Substitutions in a minibinder against a Cytophagales NYN domain protein

The surface this binder covers on its target, an NYN domain-containing protein from Cytophagales, is formed mostly by helices, with a small contribution from a strand and a loop. It mixes aliphatic and aromatic side chains with polar and charged ones.

Target sequence: MAQTEIIWLVDVGYITRASRGRGRIDYLKVRAFLEKRFSSHCEAIIFNGVDKHYGIDHGLKQFYHTMEQSGVVVKLYEMEGGAQKQVDVAIASHIVYHAMKGNLVVLSTGDRDFVPAIQLAINQGGTVTLMTYDFGVHGDLINLAHERLFFESFPELLR

Starting binder, 68 residues: MDYEKELKKVYDPEVDDSLSDIQKEGIKMVYDLMIEKLEAVKNVDKKKYEKLAKALIAFVKILRKLMS

This is the structural model for those sequences.
């Protein structure tokens, strides 16, 4: 049987907002958890927009460098005025692409704008799991996903 | 429906500089995969070709909505 990979797609904008008062996730522990739960290799891909004016926080730069050294794919782009449209296009494209490649998509976002991309992925035979906080996730996403996992259910994944 | 004509309207080989590198990368990944799959079934399985063509058209609509 061919090995299905797990592709964990992370909307950092969502994670940042939802983590307030709920604990920050440990990205490497979550990746390892997904590998154990689904018995397959997991590639984590983090999508984040950075301020156009080059506000490079030394802590944030070091964090992403450490993630990359651990094999996490980091997708950063400059944003104007805080718009999330550019990140959303990239995430939606990865949902569709990886579903059509036969991989398990694990999605950490709450925005209903991803509903059409998830629906297309499912129509092409893909499987989509939501792994989120129990906060900020639109019901239309919940209704589409094959499975829903909560960071809060696994406190060992939180700092 | 003439899916080849409709698919030419969907695919723009001159992605302009208004798209970020990450957006271009993601769009290209999907386009290349879908076109590869379409070519593999063209003149072999008409129903599968039409399903994939509809999927590519749907993807373009998704992109346009996200960028609007």

The binder meets this surface with its second and third helices. Helix 2 runs from target Tyr77 and Val89 past His94 and Tyr97 to Met100, while helix 3 lies against target residues that include Val89, Val96, Pro116 and Leu120.

Each round makes one or more substitutions in the parent, meaning the best design so far, and compares the variant with it. Every structure and outcome comes from a computer prediction, with nothing measured in the lab.

Round 1. The K37G/L52A variant may well bind the target far less tightly than the parent. Binder Lys37 rests against target Met100, and binder Leu52 grazes Met100 and Gln124; neither smaller replacement keeps a stable contact. Lost packing is a plausible cause, as is glycine's tendency to destabilize a helix, but the two substitutions cannot be judged separately. Both are discarded.

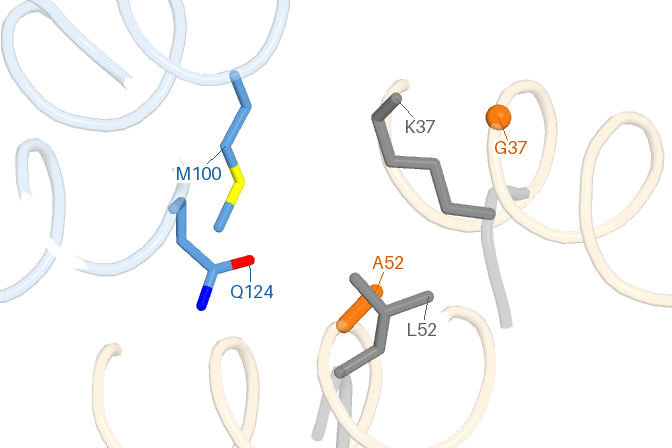
K37G/L52A near target Met100 and Gln124, with old side chains in gray, new ones in orange and target residues in blue. These views use one predicted model apiece and draw its polar contacts as dashes; only those that persist from model to model count as bonds in the text.

Round 2. V30L in the binder: likely a much poorer binder than the parent. Val30, in helix 2, sits against target Ser93 and Tyr97. Leucine keeps these partners and adds Val96, but binder Phe59 loses its contact with Ser93. The longer side chain may crowd a space shared by the two binder helices, so reaching more of the target need not help. Val30 stays.

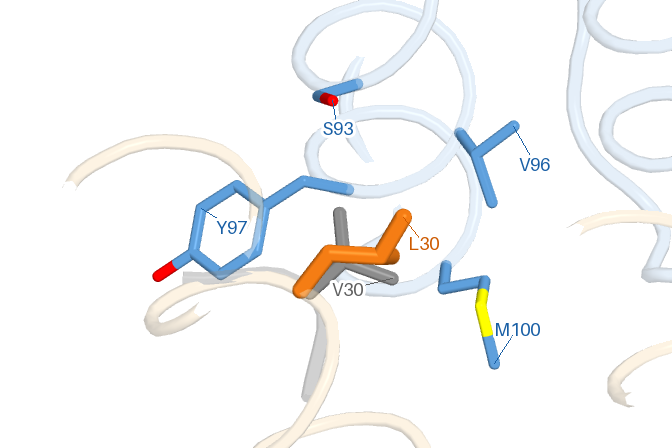
V30L with target Ser93, Val96, Tyr97 and Met100.

Round 3. The M29H variant's affinity for the target is estimated to be far lower than that of the parent. Met29, in binder helix 2, lies across target His94 and Tyr97, whereas histidine touches only Tyr97. A flexible, nonpolar methionine can probably fit against both rings in a way that a stiffer, more polar imidazole cannot. The parent keeps Met29.

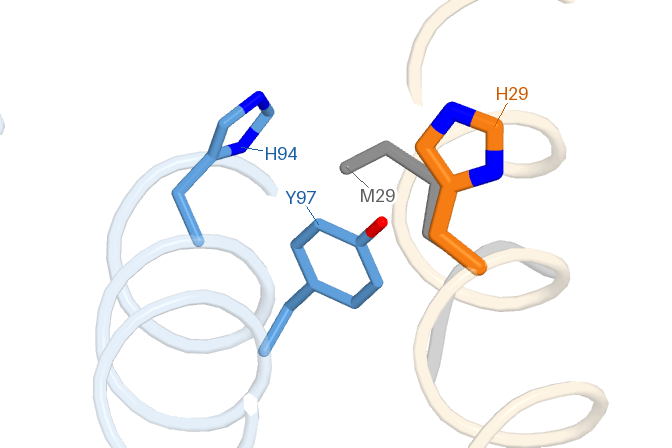
M29H beside target His94 and Tyr97.

Round 4. Taken alone, M34F may well leave the binder holding the target as tightly as the parent does. Either side chain at this helix 2 position leans on target Met100. Elsewhere, binder Ile22 gains target Ala90, and binder Lys51 forms a hydrogen bond to the Asn123 backbone, while the backbone hydrogen bond from binder Ser68 to target Lys85 disappears. The ring seems tolerated, but it is not adopted.

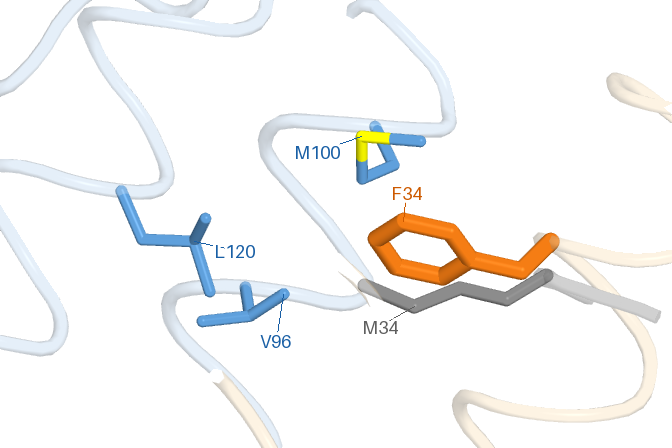
M34F with target Val96, Met100 and Leu120.

Round 5. Q23L in the binder: likely on par with the parent. Gln23, in helix 2, touches target Gln86 and Val89. Leucine retains only Val89, and binder Lys51 again finds the backbone of target Asn123. The glutamine amide therefore appears dispensable, perhaps because a hydrocarbon of similar size covers the valine just as well. The parent is unchanged.

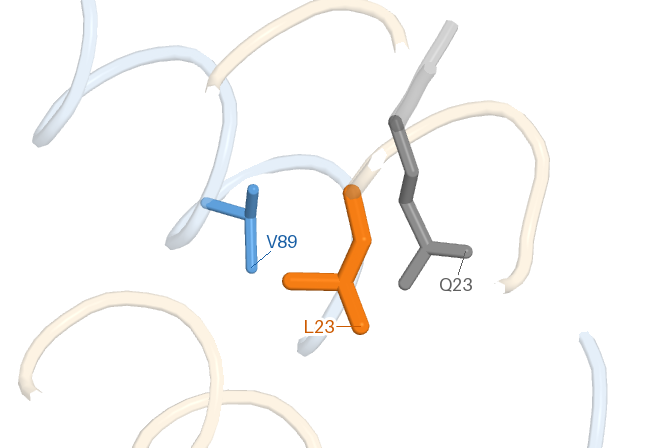
Q23L next to target Val89, with the old binder laid onto the new pose.

Round 6. The M29R/K51Y variant's affinity is estimated to be far below the parent's. Binder position 29 leaves target His94 and Tyr97 and only brushes Gln124, while position 51 moves from the edge of Asn123 and Gln124 to lie against Lys85. Binder Ile22, Gln23 and Leu66 lose target Tyr77, Val89 and Asp113, respectively. Such different partners suggest that the whole binder has reoriented, possibly because arginine's charge suits the methionine site poorly. Neither substitution is isolated here, and neither is kept.

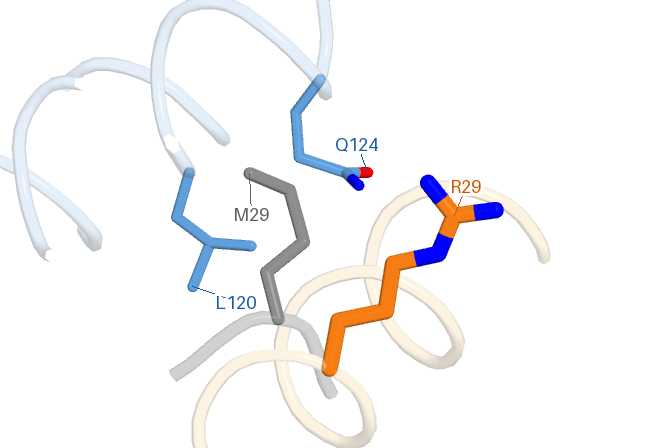
M29R with target Leu120 and Gln124, the old binder superimposed on the new pose.

Round 7. Taken alone, the A58V variant may well bind about as tightly as the parent. Ala58, in binder helix 3, has no lasting contact with the target. Valine reaches target Leu120, and binder Ile22 picks up Ala90. The added packing may be too peripheral to matter, or may be offset by valine's weaker preference for helices. Ala58 remains.

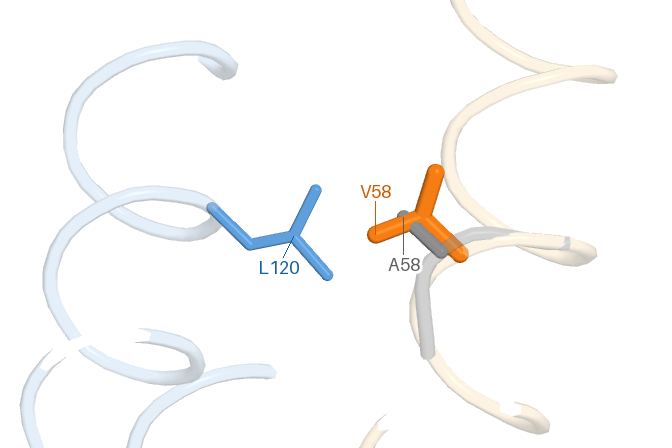
A58V beside target Leu120.

Round 8. S20A/K48F in the binder: likely a better binder than the parent. Position 20 lies in the loop before helix 2 and position 48 in helix 3, and neither engages the target steadily before or after the change. The contacts do not explain the gain. An effect on the binder's own fold is possible, though it cannot be assigned to either substitution. This variant becomes the parent.

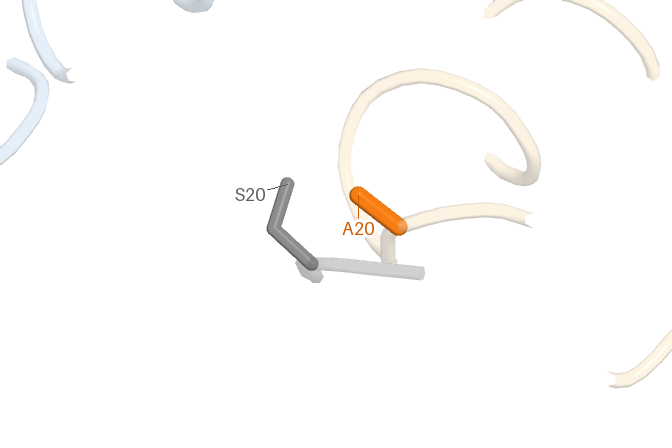
S20A with the old binder laid onto the new pose and no target residue close enough to draw.

Round 9. The L63N variant's affinity is estimated to be much lower than that of the new parent. Leu63, in binder helix 3, makes a hydrophobic contact with target Val89. With asparagine, the binder can no longer be placed reliably, so its new contacts are unknown. A shorter, polar side chain would plausibly cover the valine poorly and be costly to bury. Leu63 is retained.

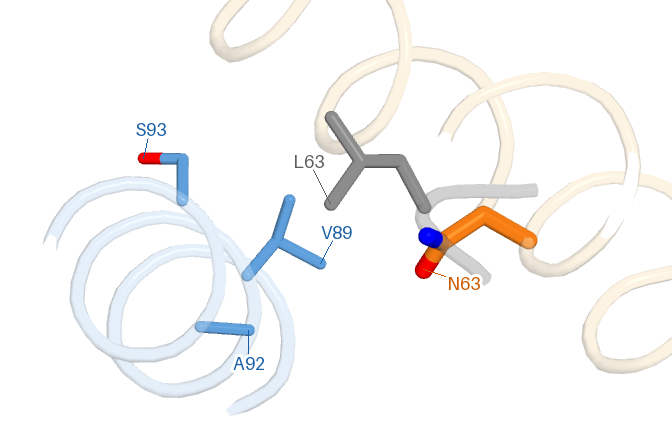
L63N with target Val89, Ala92 and Ser93.

Round 10. Taken as a pair, E25Q/L33Q may well make binding far weaker than the parent's. In the parent's helix 2, Glu25 has no persistent target partner, while Leu33 nestles among target Tyr97, Met100 and Lys101. The variant yields no trustworthy binding arrangement. Putting an amide in the leucine's largely nonpolar site is the more obvious suspect, but removing the charge at position 25 could contribute. The pair is dropped.

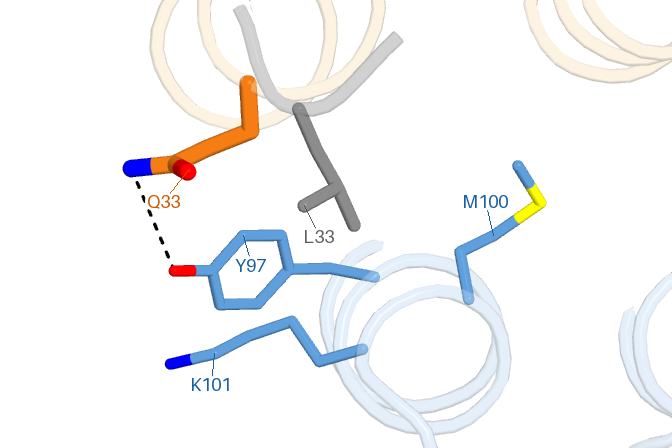
L33Q among target Tyr97, Met100 and Lys101.

Round 11. L63F in the binder: likely a far poorer binder than the parent. Phenylalanine still meets target Val89, and binder Val30 gains Ser93, but binder Leu66, a helical turn from the substitution, loses Asp88. The ring may be bulky enough to shift the end of helix 3. Together with L63N, this suggests that position 63 needs the appropriate shape as well as nonpolar character. Leucine stays.

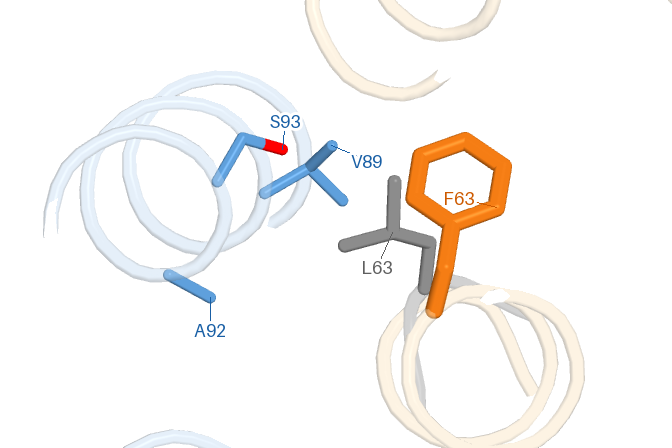
L63F with target Val89, Ala92 and Ser93.

Round 12. The estimated affinity of the I22M/M29Y variant falls far short of the parent's. Binder Ile22 normally fits against target Tyr77, Gln86 and Val89, and binder Met29 against His94 and Tyr97. The variant's placement is too uncertain to read contacts from. Both replacements are largely hydrophobic, so altered shape along helix 2 may be the problem, at either site or both. Neither is carried forward.

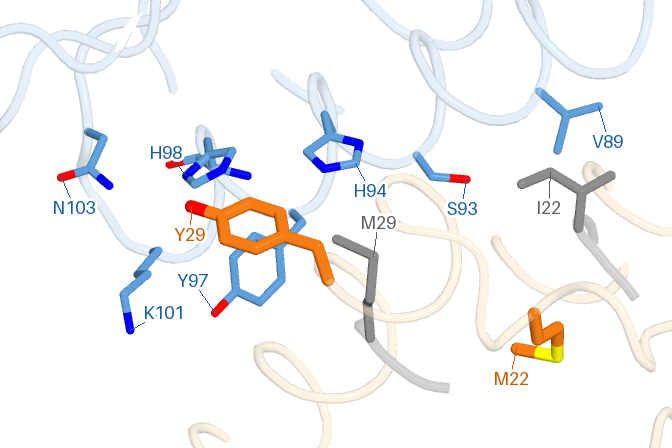
I22M/M29Y laid onto the earlier design's pose, with target residues including Val89, Ser93, His94 and Tyr97.

Round 13. The L33I/L63R variant may well bind much less tightly than the parent. It alters the binder leucine that faces target Tyr97, Met100 and Lys101 and the one that faces Val89, and no dependable pose emerges. A long, charged arginine probably suits the valine poorly, in keeping with the other results at position 63. The effect of isoleucine at position 33 cannot be separated out, and both leucines remain.

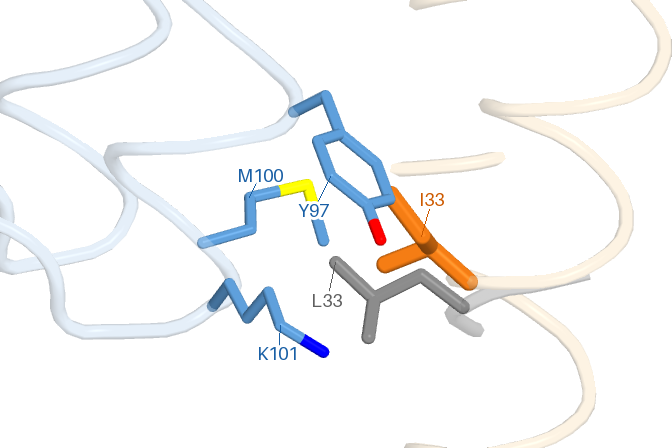
L33I laid onto the earlier design's pose, near target Tyr97, Met100 and Lys101.

Round 14. K51L in the binder: likely a much weaker binder than the parent. Lys51, in helix 3, only skims target Asn123 and Gln124, and leucine makes no regular contact. Binder Glu25 gains a salt bridge with target Lys75 and binder Val30 gains Ser93, while binder Lys37 loses the hydrogen bond it makes to the Met100 backbone in this parent. Lysine may suit this polar rim better, although so light a contact hardly explains so large a drop. Lys51 is kept.

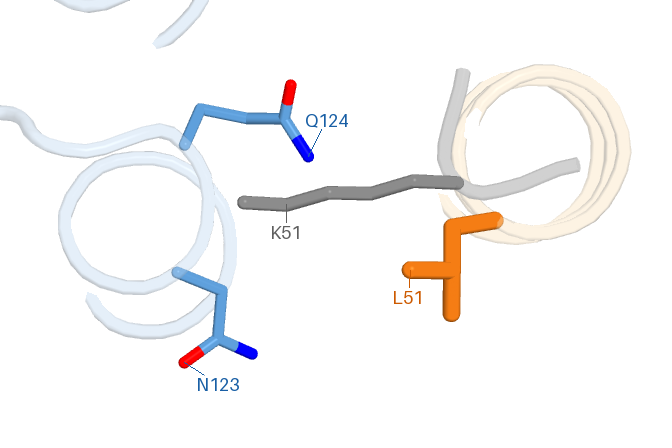
K51L near target Asn123 and Gln124.

Round 15. The M29E variant's affinity is estimated to be far lower than the parent's. Like histidine before it, glutamate at binder position 29 keeps target Tyr97 but gives up His94. Its length is close to methionine's, which suggests that reach is not enough: a carboxylate is expensive to remove from water and press against rings. The substitution is rejected.

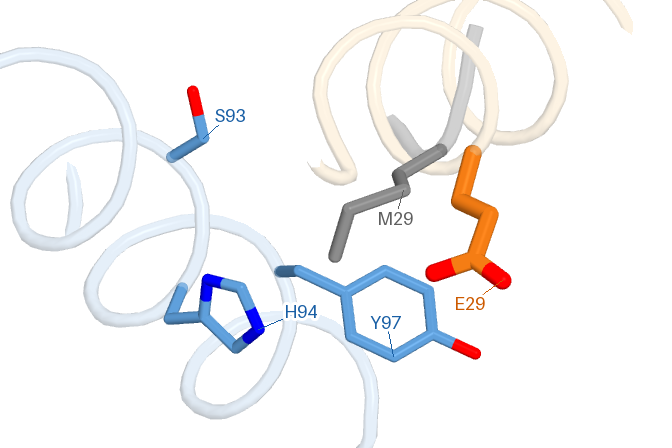
M29E with target Ser93, His94 and Tyr97.

Round 16. With Q23F/L33F, the binder may well hold the target less tightly than the parent does. Binder Phe23 only glances off target Val89, where glutamine sat against it, and Phe33 keeps the leucine's partners Tyr97, Met100 and Lys101. Binder Met29 gains target Ser93 and binder Ala58 gains Leu120, but Lys37 loses both its packing and its hydrogen bond with target Met100. The ring at position 33 may displace that lysine, though either substitution could be responsible. The parent stands.

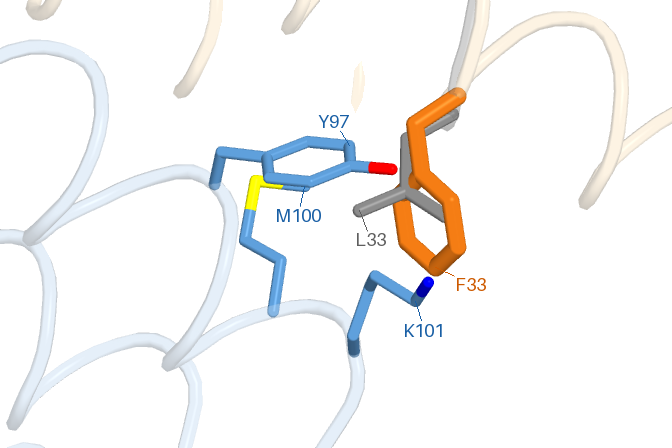
L33F among target Tyr97, Met100 and Lys101.

Round 17. I22F/M29P in the binder: likely a far poorer binder than the parent. Phe22 preserves the contacts with target Tyr77, Gln86 and Val89, whereas Pro29 keeps Tyr97 and loses His94. Binder Val30 gains target Ser93, but binder Gln23 leaves Val89 and Lys37 loses its hydrogen bond to the Met100 backbone. Proline lacks a backbone amide hydrogen and probably distorts helix 2, although the phenylalanine may share the blame. Both are set aside.

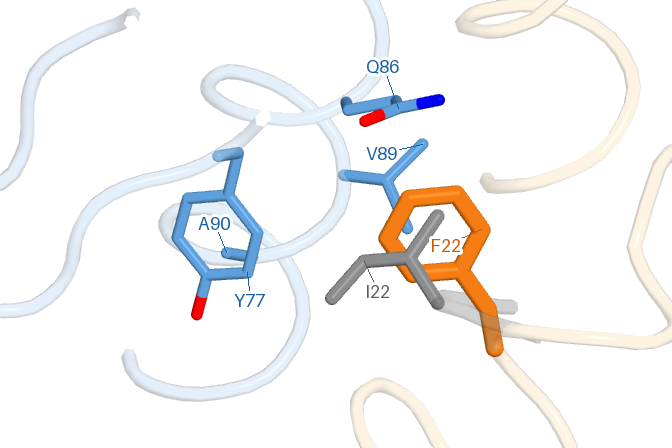
I22F with target Tyr77, Gln86, Val89 and Ala90.

Round 18. The I62V variant's affinity is estimated to be close to that of the parent. Ile62, in binder helix 3, covers target Pro116, Ala117 and Leu120. The shorter valine lets go of Leu120, which binder Ala58 now touches instead. That compensation may be why the trim is tolerated, but with no predicted gain, Ile62 stays.

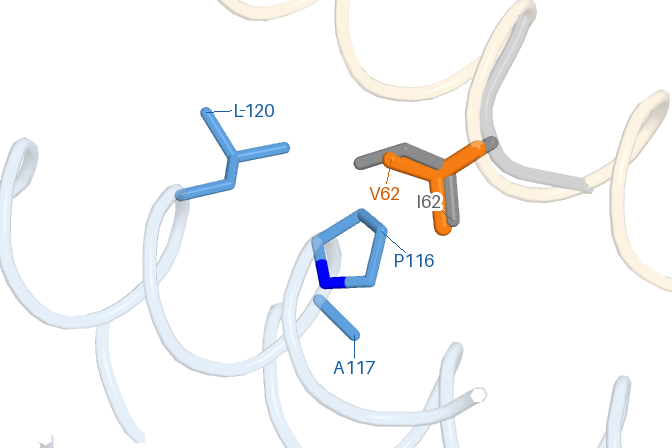
I62V against target Pro116, Ala117 and Leu120.

Round 19. Taken alone, the P13I variant may well bind the target more tightly than the parent. Position 13 is in binder helix 1, where neither proline nor isoleucine has a sustained target contact. At the interface, binder Met29 extends its packing to target Ser93. Removing a proline may regularize helix 1 and help seat the other helices, but the contacts alone do not establish this. The substitution is kept.

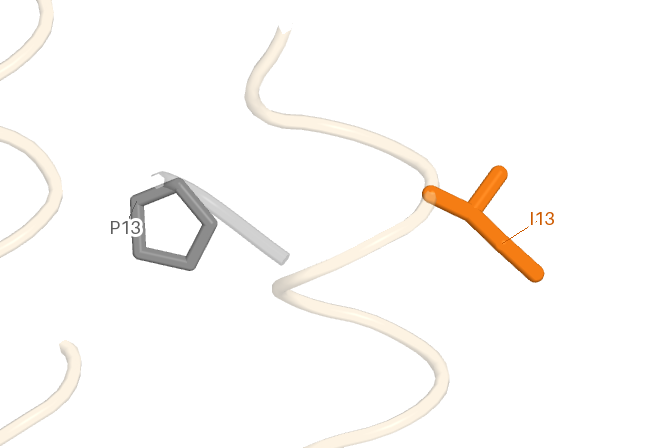
P13I with the old binder laid onto the new pose and no target residue near enough to show.

The best design overall is P13I/S20A/K48F, which is predicted to bind far better than the starting design and has a confidently modelled interface.

Final binder: MDYEKELKKVYDIEVDDSLADIQKEGIKMVYDLMIEKLEAVKNVDKKFYEKLAKALIAFVKILRKLMS

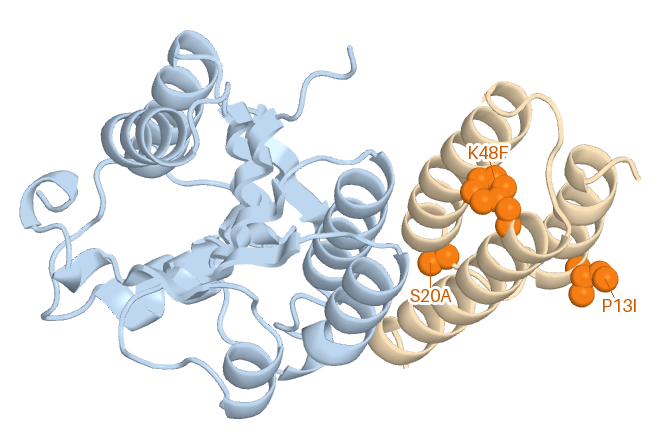
The whole final complex, with the target in pale blue, the binder in pale orange and the P13I/S20A/K48F side chains as orange spheres.

For this target, the predictions favor a closely fitted, mostly nonpolar face on two binder helices. On helix 2, they favor flexible Met29 across target Ser93, His94 and Tyr97, compact Val30 against Val96 and Tyr97, and Leu33 among Tyr97, Met100 and Lys101. Binder Ile22 covers target Tyr77, Gln86 and Val89 at one end, and binder Lys37 packs against Met100 and hydrogen bonds to its backbone at the other. The evidence for positions 22, 33 and 37 is less direct, since they change only in paired substitutions.

On helix 3, the predictions favor leucine at position 63 against target Val89, and lysine over leucine at position 51 beside Gln124. Binder Ile62 covers the patch around target Pro116, while the hydrophobic Phe59, Leu66 and Met67 complete the binder's face but are untested. There is some latitude, as Q23L, M34F, A58V and I62V each leave predicted affinity about the same.

The predictions argue against polar or charged residues at binder positions 29 and 63, extra bulk at 30 and 63 and, more tentatively, glycine or proline within helix 2. They favor preserving the contact face and seeking gains away from it, where all of the retained substitutions lie.